Engineer: The target is a hemerythrin-like domain-containing protein from a Rhodospirillaceae bacterium, and the binder is an 81-residue minibinder.

Target sequence: MDWRKEYSVGVDQFDIDHKTIFDMISRLEAASTNLSSPELQEELFETLMEYTDDHFEREEQFMREVGYAGLVEHHGLHAEVDEELHRLYRKFRDGDEGIARDVVEFLREWWFVHILQVDMAYNPTK

Starting binder: MSEREADAEFKREFRRLMRRARDELAELGGDPDELLEANSFFTRLFVYLKRQRRRLSLEERIEILREAFRDYIRRFKASRQ

Computed backbone of the complex, before any changes:
């Protein structure tokens, strides 16, 4: 689990979401590394996608409620990663090798940048 | 009811239950690791039941999901004694 206190965006619900997402990424990595069944890896991948989608919806609703001016741009970033996740999921289901590793590497970097450089901006207490 | 409509309704019920569970677990004093574990468990259960739509009706899947949420909260509350 790679979540750290400096990743806090100042909203408890979203800090827990980010921590949950990092844990889901780590579970997918472990399943891939341990050569767990394709069925388990697919379940973990889909679980990660479903939770991420739910998190984005709740985060964007929060941005609407507080009147964050950057909402449209922020939604665009969420839509881009969602599109990439679906692309990788289709390749995984097609049996392409190394997709779980590719997803883990991609999402760790993406979330690191997104939290520290983008999500920090919507908290009105700053 | 179309497959798309049933999937949408199942997802709406899941999200409603998750909202309620997040509130209840936090009110019961759940720490971040405990809340993370609950989030993971319920989301995995949702995905599992979503994949059972050929074996289980929408109503059966919703009932299983509701019962699992109630049971989880009950066990969590009991662990606080």
């Amino acid at each position: 689990m790679d979540w750290r206190k400096e990743y806090s965006v100042g909203v408890d619900q979203f800090d827990i979401d980010h921590k949950t997402i990092f844990d889901m990424i780590s579970r997918l990595e472990a399943a891939s590394t341990n050569l767990s069944s394709p069925e388990l890896q697919e379940e973990l991948f889909e679980t990660l996608m479903e939770y991420t989608d739910d998190h984005f919806e709740r985060e964007e609703q929060f941005m609407r409620e507080v009147g964050y001016a950057g909402l449209v741009e922020h939604h665009g970033l969420h839509a881009e990663v969602d599109e990439e996740l679906h692309r990788l999921y289709r390749k995984f289901r097609d049996g392409d090798e190394g997709i779980a590793r590719d997803v883990v590497e991609f999402l760790r970097e993406w979330w690191f940048v997104h939290i520290l450089q983008v999500d920090m901006a919507y908290n009105p207490t700053k | 009811m179309s497959e798309r409509e049933a999937d949408a309704e199942f997802k709406r019920e899941f999200r409603r239950l998750m909202r309620r569970a997040r509130d209840e677990l936090a009110e019961l004093g759940g720490d971040p690791d405990e809340l993370l574990e609950a989030n993971s468990f319920f989301t995995r259960l949702f995905v599992y039941l979503k994949r059972q739509r050929r074996r289980l009706s929408l109503e059966e899947r919703i009932e299983i999901l509701r019962e699992a949420f109630r049971d989880y909260i009950r066990r969590f509350k009991a662990s606080r004694q």

What is the site like?

Analyst: It is a helical surface. The target's Ile16, Thr20, Met24, Thr47 and Tyr51 offer uncharged contact, flanked by Lys19, Arg27 and an acidic stretch that includes Glu46, Glu50, Asp54 and Glu57. The binder meets it with helices 1 and 2. All the structures and binding outcomes here are computed, and none is measured.

Engineer: Each variant is compared with its parent, the best design up to that point. Tell me whether V47H gains or loses affinity.

Analyst: It is predicted to lose a great deal. The binder's Val47, on helix 2, rests against the target's Glu46, Thr47 and Glu50. With histidine, no reliable complex emerges. A larger, polar ring probably fits poorly where compact valine sits. The parent stays.

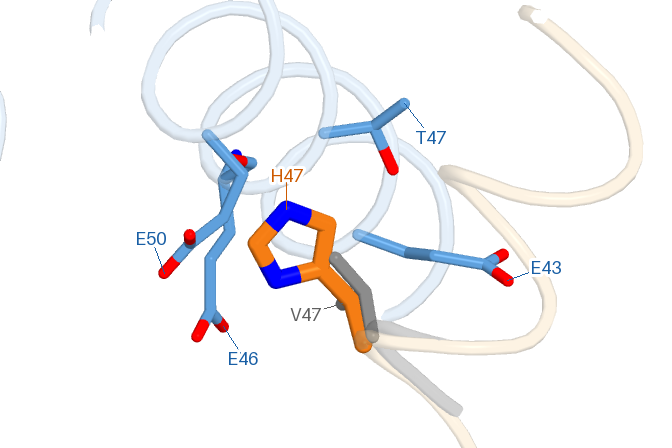
V47H overlaid on the parent's pose near the target's Glu46, Thr47 and Glu50, with the old side chain gray, the new one orange and target residues blue. Here and below, any dashes link polar atoms that lie close in one sampled model; the text follows the consensus of the predictions, so the two can differ.

Engineer: Does D33S compromise binding relative to the parent?

Analyst: Yes, predicted binding is weaker. The binder's Asp33, early in helix 2, forms a salt bridge with the target's Lys19, whereas neutral serine makes no lasting contact. The binder's Pro32 also leaves Lys19, and its Arg51 loses a hydrogen bond to the target's Tyr89. A new contact from the binder's Arg15 to the target's Glu57 apparently fails to compensate, so Asp33 stays.

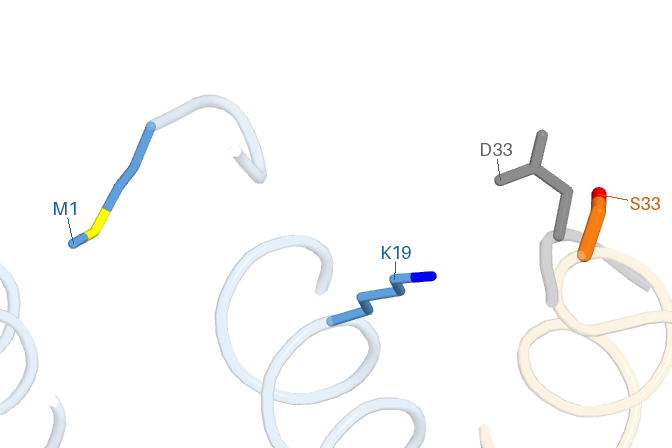
D33S, with the target's Met1 and Lys19.

Engineer: Would R22K, P32V and D33N together make a stronger or a weaker candidate?

Analyst: Much weaker, the prediction suggests. In the parent, Arg22 on helix 1 pairs with the target's Asp54 and lies against its Arg58, while Pro32 and Asp33 engage the target's Lys19. The variant has no dependable placement. Asparagine gives up a charge and valine removes proline's backbone constraint, but no single mutation can be blamed.

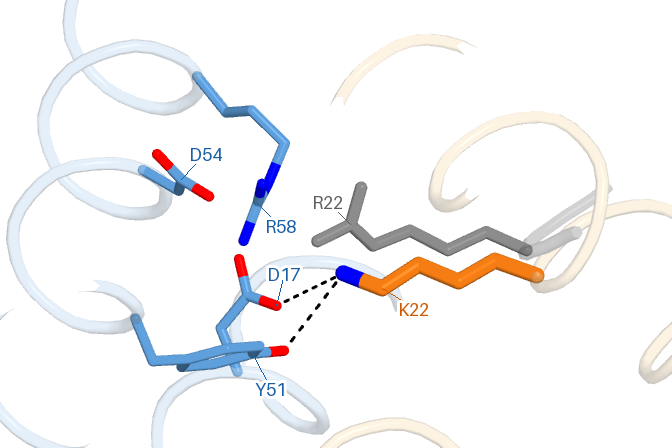
R22K, with the target's Asp17, Tyr51, Asp54 and Arg58.

Engineer: What does K50R do to affinity?

Analyst: It lowers predicted affinity sharply. The binder's Lys50, on helix 2, forms salt bridges with the target's Glu46 and Glu50. Arginine keeps the charge, yet the binding arrangement becomes uncertain. Its broad, flat tip may not suit the space lysine occupies, so charge alone seems insufficient.

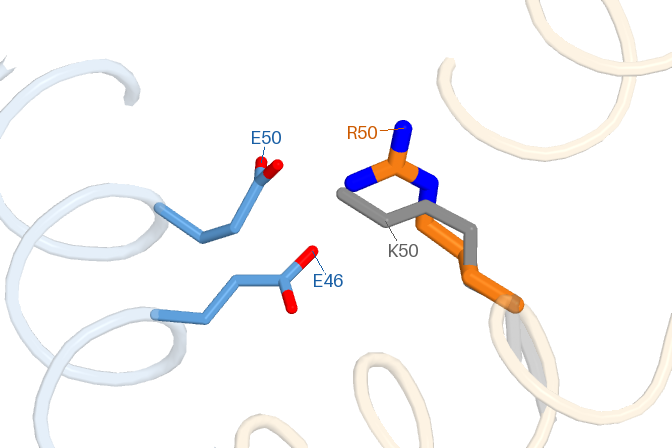
K50R overlaid on the parent's pose, with the target's Glu46 and Glu50.

Engineer: Does F14W make the association less stable?

Analyst: No, the modelled association becomes far more stable. The binder's Phe14, on helix 1, has no persistent target contact, but tryptophan reaches the target's Glu50 and Asp54. The binder's Met18 also settles against the target's Tyr51, although its Pro32 loses contact with the target's Lys19. The larger ring plausibly fills a gap, since even acidic side chains have carbon stems to lean on. This variant becomes the parent.

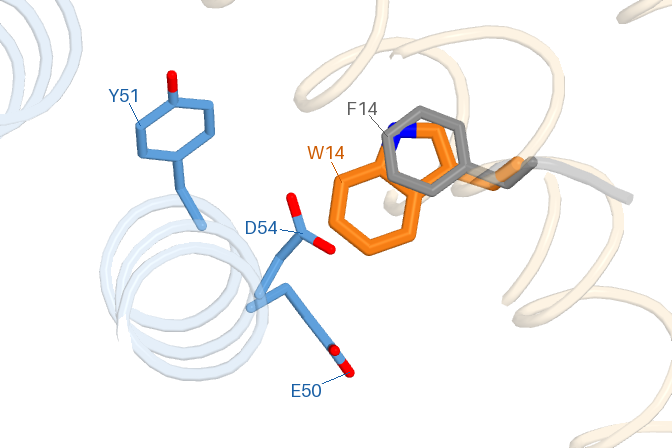
F14W, with the target's Glu50, Tyr51 and Asp54.

Engineer: How would you describe the impact of Q52R on binding?

Analyst: Strongly negative, going by the prediction. The binder's Gln52, on helix 2, makes no regular contact with the target, yet arginine there leaves the complex without a trustworthy structure. The contacts don't explain this. Gln52 stays.

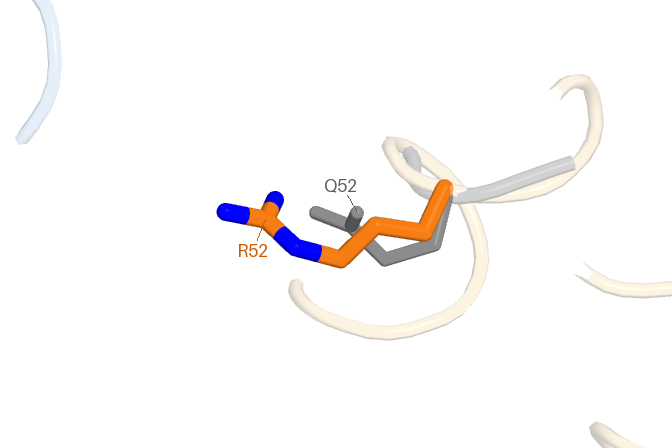
Q52R overlaid on the parent's pose, with no target residue near enough to draw.

Engineer: Tell me whether the variant with D7R, R15K and S40I gains or loses affinity.

Analyst: It gains predicted affinity. On binder helix 2, Ser40 only grazes the target's Thr20, Asp23 and Met24, while isoleucine nestles against Asp23, Met24 and Arg27. On helix 1, Lys15 keeps arginine's salt bridge to the target's Glu57 and still touches Asp54, but gives up the bridges to Asp53 and Asp54. The binder's Lys11 also loses its bridge to the target's Asp53, and binder position 7 stays out of contact.

Added hydrophobic packing from Ile40 is a plausible reason for the gain, though no variant isolates it. All three mutations carry forward into the new parent.

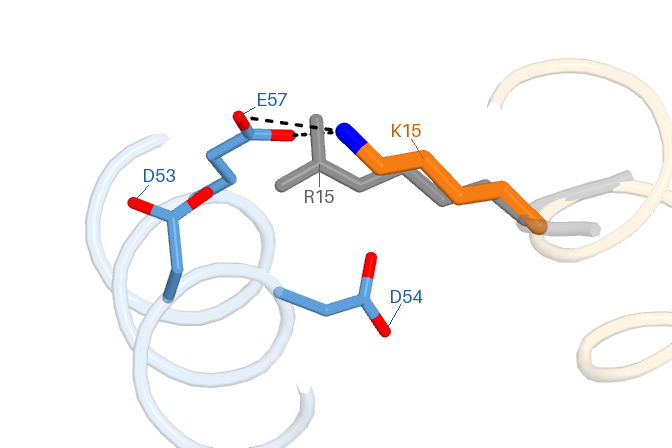
R15K, with the target's Asp53, Asp54 and Glu57.

Engineer: Does the combination of R22M, N39T and K50E compromise binding?

Analyst: Yes, severely, in the prediction. In the parent, Arg22 lies against the target's Arg58, Asn39 on helix 2 hydrogen-bonds to the target's Thr20 and Tyr51, and Lys50 pairs with the target's Glu46 and Glu50. The variant yields no credible complex. Threonine may be too short for those hydrogen bonds, and glutamate would face other acids, but the effects can't be separated.

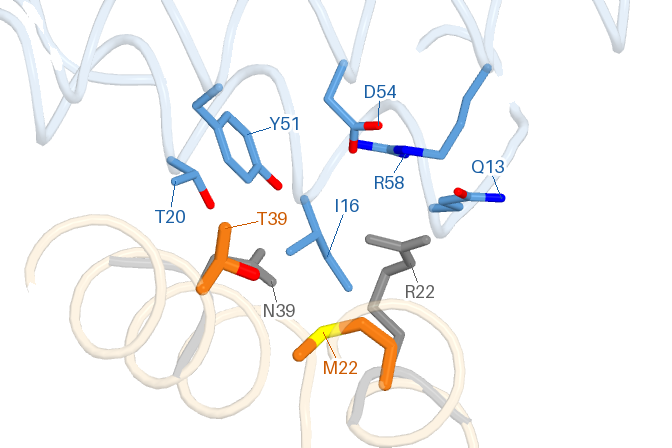
N39T and R22M overlaid on the parent's pose, with the target's Thr20, Tyr51, Asp54 and Arg58.

Engineer: Would R22K, T43Q and K50E give a stronger or a weaker candidate?

Analyst: Far weaker, as modelled. The parent's Thr43, on helix 2, is tucked among the target's Met24, Thr47 and Tyr51, where the longer glutamine could be crowded. The variant also reverses the charge at binder position 50 and changes the residue beside the target's Arg58. With no clear docking arrangement, the cause remains open.

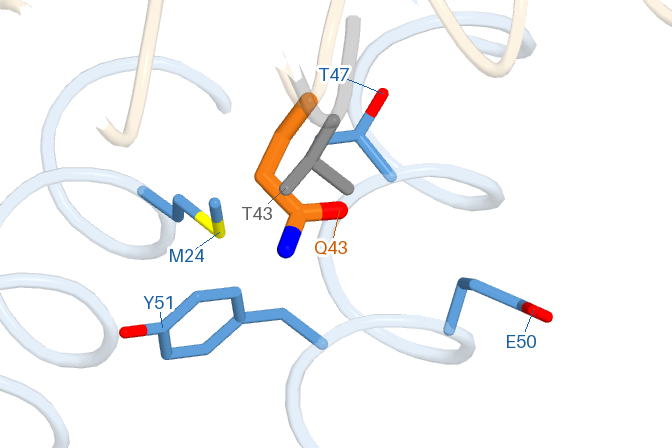
T43Q, with the target's Met24, Thr47, Glu50 and Tyr51.

Engineer: What does K11R do to affinity?

Analyst: Nothing meaningful; predicted affinity holds steady. The binder's Lys11, on helix 1, forms a salt bridge with the target's Glu50. Arginine keeps it and also reaches Glu57, while the binder's Val47 regains contact with the target's Glu50. An additional salt bridge need not help, perhaps because water competes for the charges. The parent keeps lysine.

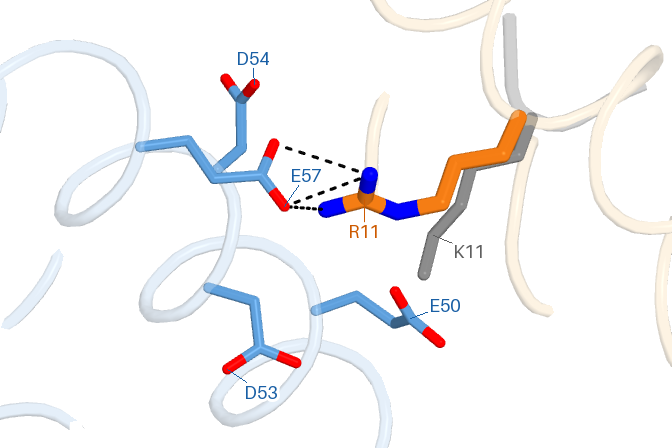
K11R, with the target's Glu50, Asp53, Asp54 and Glu57.

Engineer: Do D33G, L35F and L36I together make the association less stable?

Analyst: Yes, it is predicted to be much less stable. All three lie on binder helix 2. Position 33 has no lasting contact in this parent or the variant, and position 35 touches the target's Ile16 in both. Leu36 spans the target's Lys19, Thr20 and Asp23, whereas isoleucine meets Ile16 and Lys19. The binder's Asn39 also stops resting against the target's Thr20. Poorer packing around Thr20 may contribute, as may glycine loosening the helix.

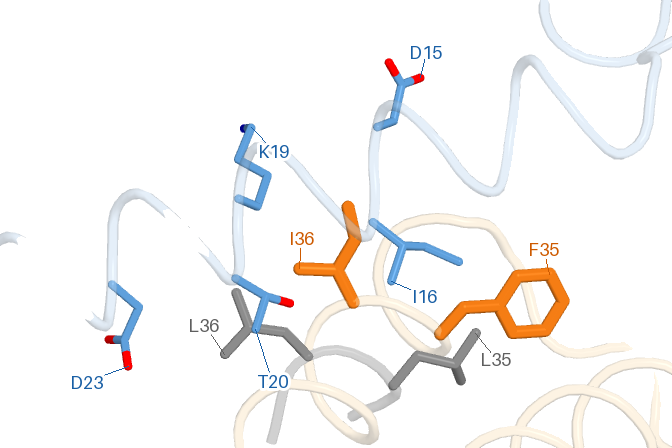
L36I and L35F, with the target's Ile16, Lys19, Thr20 and Asp23.

Engineer: How would you describe the impact of W14T?

Analyst: Negative for predicted binding. The binder's Trp14 covers the target's Glu50 and Asp54, and small threonine loses that contact. The binder's Arg22 and Asn39 also lose packing, against the target's Arg58 and Thr20 respectively, and its Glu37 approaches the target's like-charged Asp23. New salt bridges from the binder's Lys11 and Lys15 to the target's Asp54 don't rescue it. Together with the phenylalanine result, this suggests that tryptophan's reach matters, and it stays.

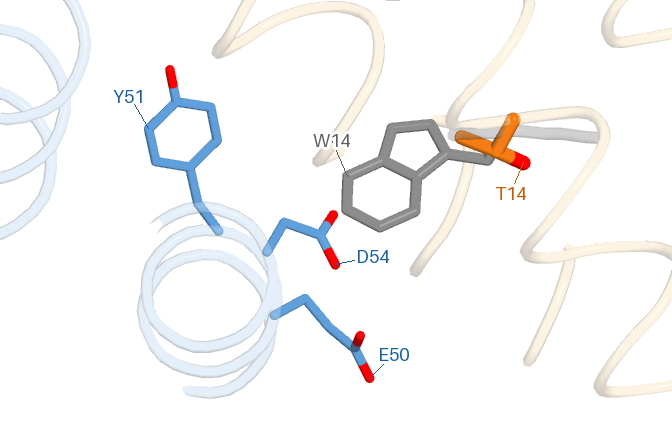
W14T, with the target's Glu50, Tyr51 and Asp54.

Engineer: Tell me whether K11E gains or loses affinity.

Analyst: It loses affinity in the prediction. The salt bridge from the binder's Lys11 to the target's Glu50 gives way to one acid facing another. Since lysine and arginine fare alike here, the sign of the charge probably matters more than its shape.

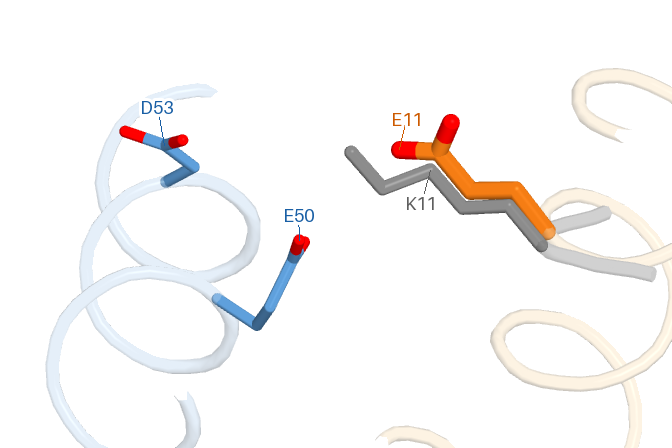
K11E, with the target's Glu50 and Asp53.

Engineer: Does combining P32E, R44E and K50A compromise binding?

Analyst: Yes, predicted binding falls steeply, and the binder shifts on the target. Its Arg44, on helix 2, pairs with the target's Glu43 and lies against Leu44 and Thr47. Glutamate instead pairs with the target's Arg27, close to the acidic Asp23. The binder's Glu32, replacing a proline that only brushes the surface, bridges to the target's Lys19 but sits near Asp12 and Asp15. The binder's Ala50 touches the target's Glu43 and cannot keep lysine's salt bridges.

On binder helix 1, Trp14 moves from the target's Glu50 and Asp54 to Thr47, Lys15 loses the target's Glu57, and Arg7 finds the target's Glu43 and Glu46. Making the binder more negative against a largely acidic surface probably costs more than the new pairs return.

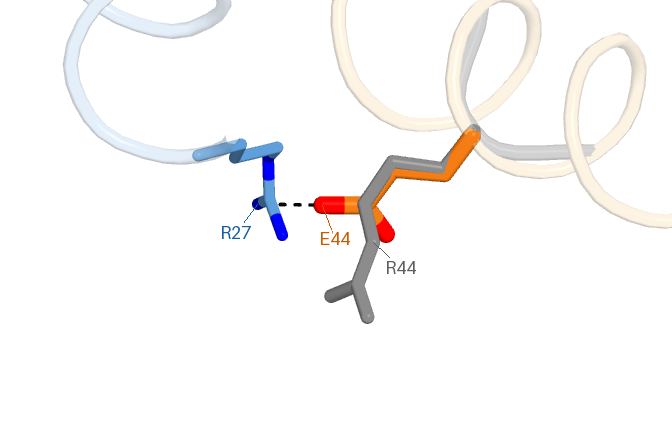
R44E, with the parent overlaid on the variant's pose beside the target's Arg27.

Engineer: Would K11Q, K15F and I40L make a stronger or a weaker candidate?

Analyst: Weaker by a wide margin, the modelling says. The parent's Lys11 and Lys15 pair with the target's Glu50 and Glu57, and its Ile40 sits against the target's Asp23, Met24 and Arg27. The variant cannot be placed with any certainty. Removing those positive charges is a reasonable suspect, but leucine's different branching could also matter.

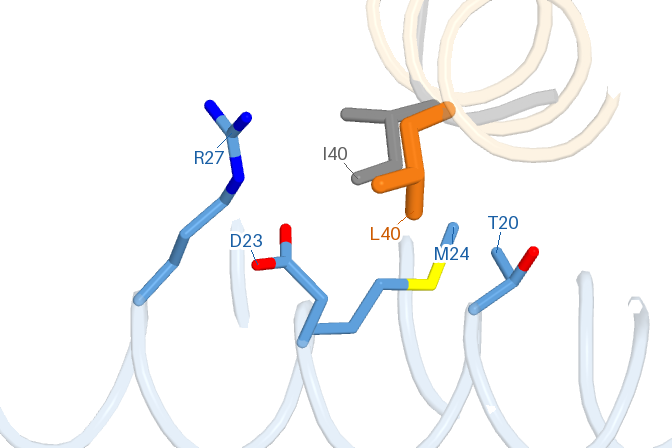
I40L overlaid on the parent's pose, with the target's Thr20, Asp23, Met24 and Arg27.

Engineer: What does L35I do to affinity?

Analyst: Predicted affinity is essentially unchanged. Leucine and isoleucine at binder position 35 both touch the target's Ile16, and the binder's Pro32 now joins in. This hydrophobic contact seems to tolerate either branching. The parent keeps Leu35.

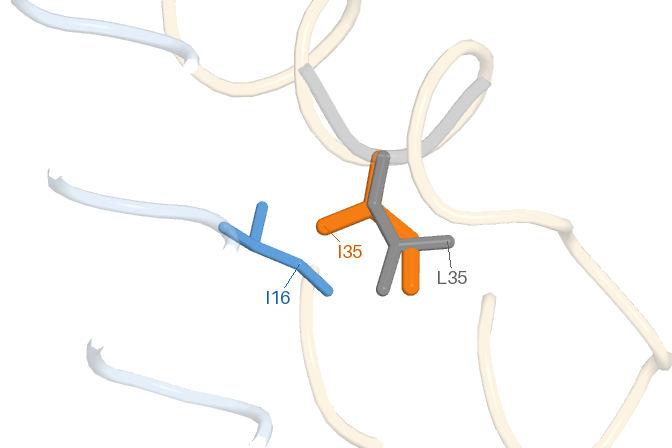
L35I, with the target's Ile16.

Engineer: Does L35F alone make the association less stable?

Analyst: No, computed stability is about the same. Phenylalanine keeps leucine's contact with the target's Ile16, although the binder's Glu37 loses its salt bridge to the target's Arg27. The earlier loss with D33G, L35F and L36I therefore probably stems from the other mutations or from the combination. Leu35 stays.

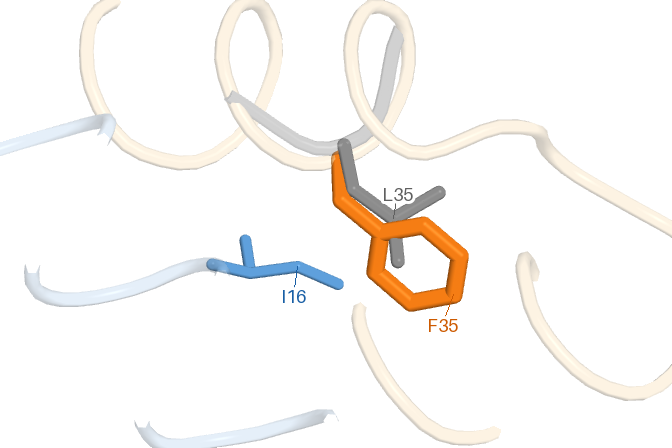
L35F, with the target's Ile16.

Engineer: Which design comes out best overall?

Analyst: The one carrying D7R, F14W, R15K and S40I. It is predicted to bind far better than the starting design, and its interface is modelled with confidence.

Final binder: MSEREARAEFKREWKRLMRRARDELAELGGDPDELLEANIFFTRLFVYLKRQRRRLSLEERIEILREAFRDYIRRFKASRQ

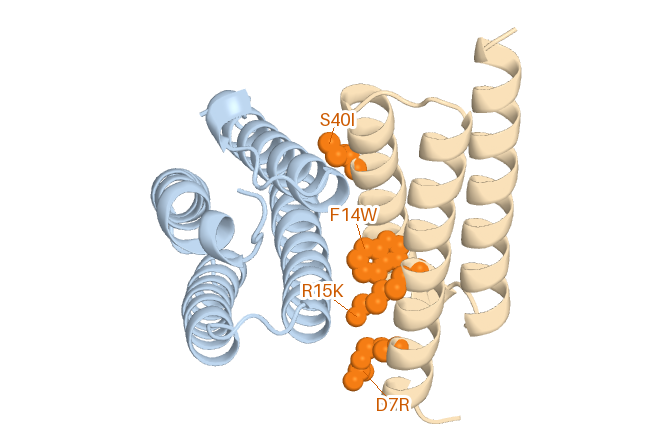
The whole final complex, with the target pale blue, the binder pale orange and the side chains that differ from the start as orange spheres.

Engineer: What does this target want from a binder?

Analyst: The predictions favor close packing bordered by positive charge. The best-supported feature is tryptophan at binder position 14, over the target's Glu50 and Asp54, with the binder's Met18 against the target's Tyr51. Facing the acidic stretch, they favor lysine or arginine at binder position 11 and lysine at 50. The binder's Lys15, Arg44 and Arg51 add salt bridges whose individual worth is untested.

Along binder helix 2, they favor compact Val47, while position 35 accepts leucine, isoleucine or phenylalanine. Leu36, Ile40, Thr43 and the hydrogen-bonding Asn39 cover the target's surface around Thr20, Met24 and Tyr51, though the evidence for each comes from combined mutations.

The predictions argue against acids facing the acidic stretch and, in the binder, against a small residue at 14, histidine at 47, arginine at 50 or 52 and, at least in the starting design, serine at 33. Even a swap that preserves charge needs checking, and extra salt bridges do not guarantee better predicted binding.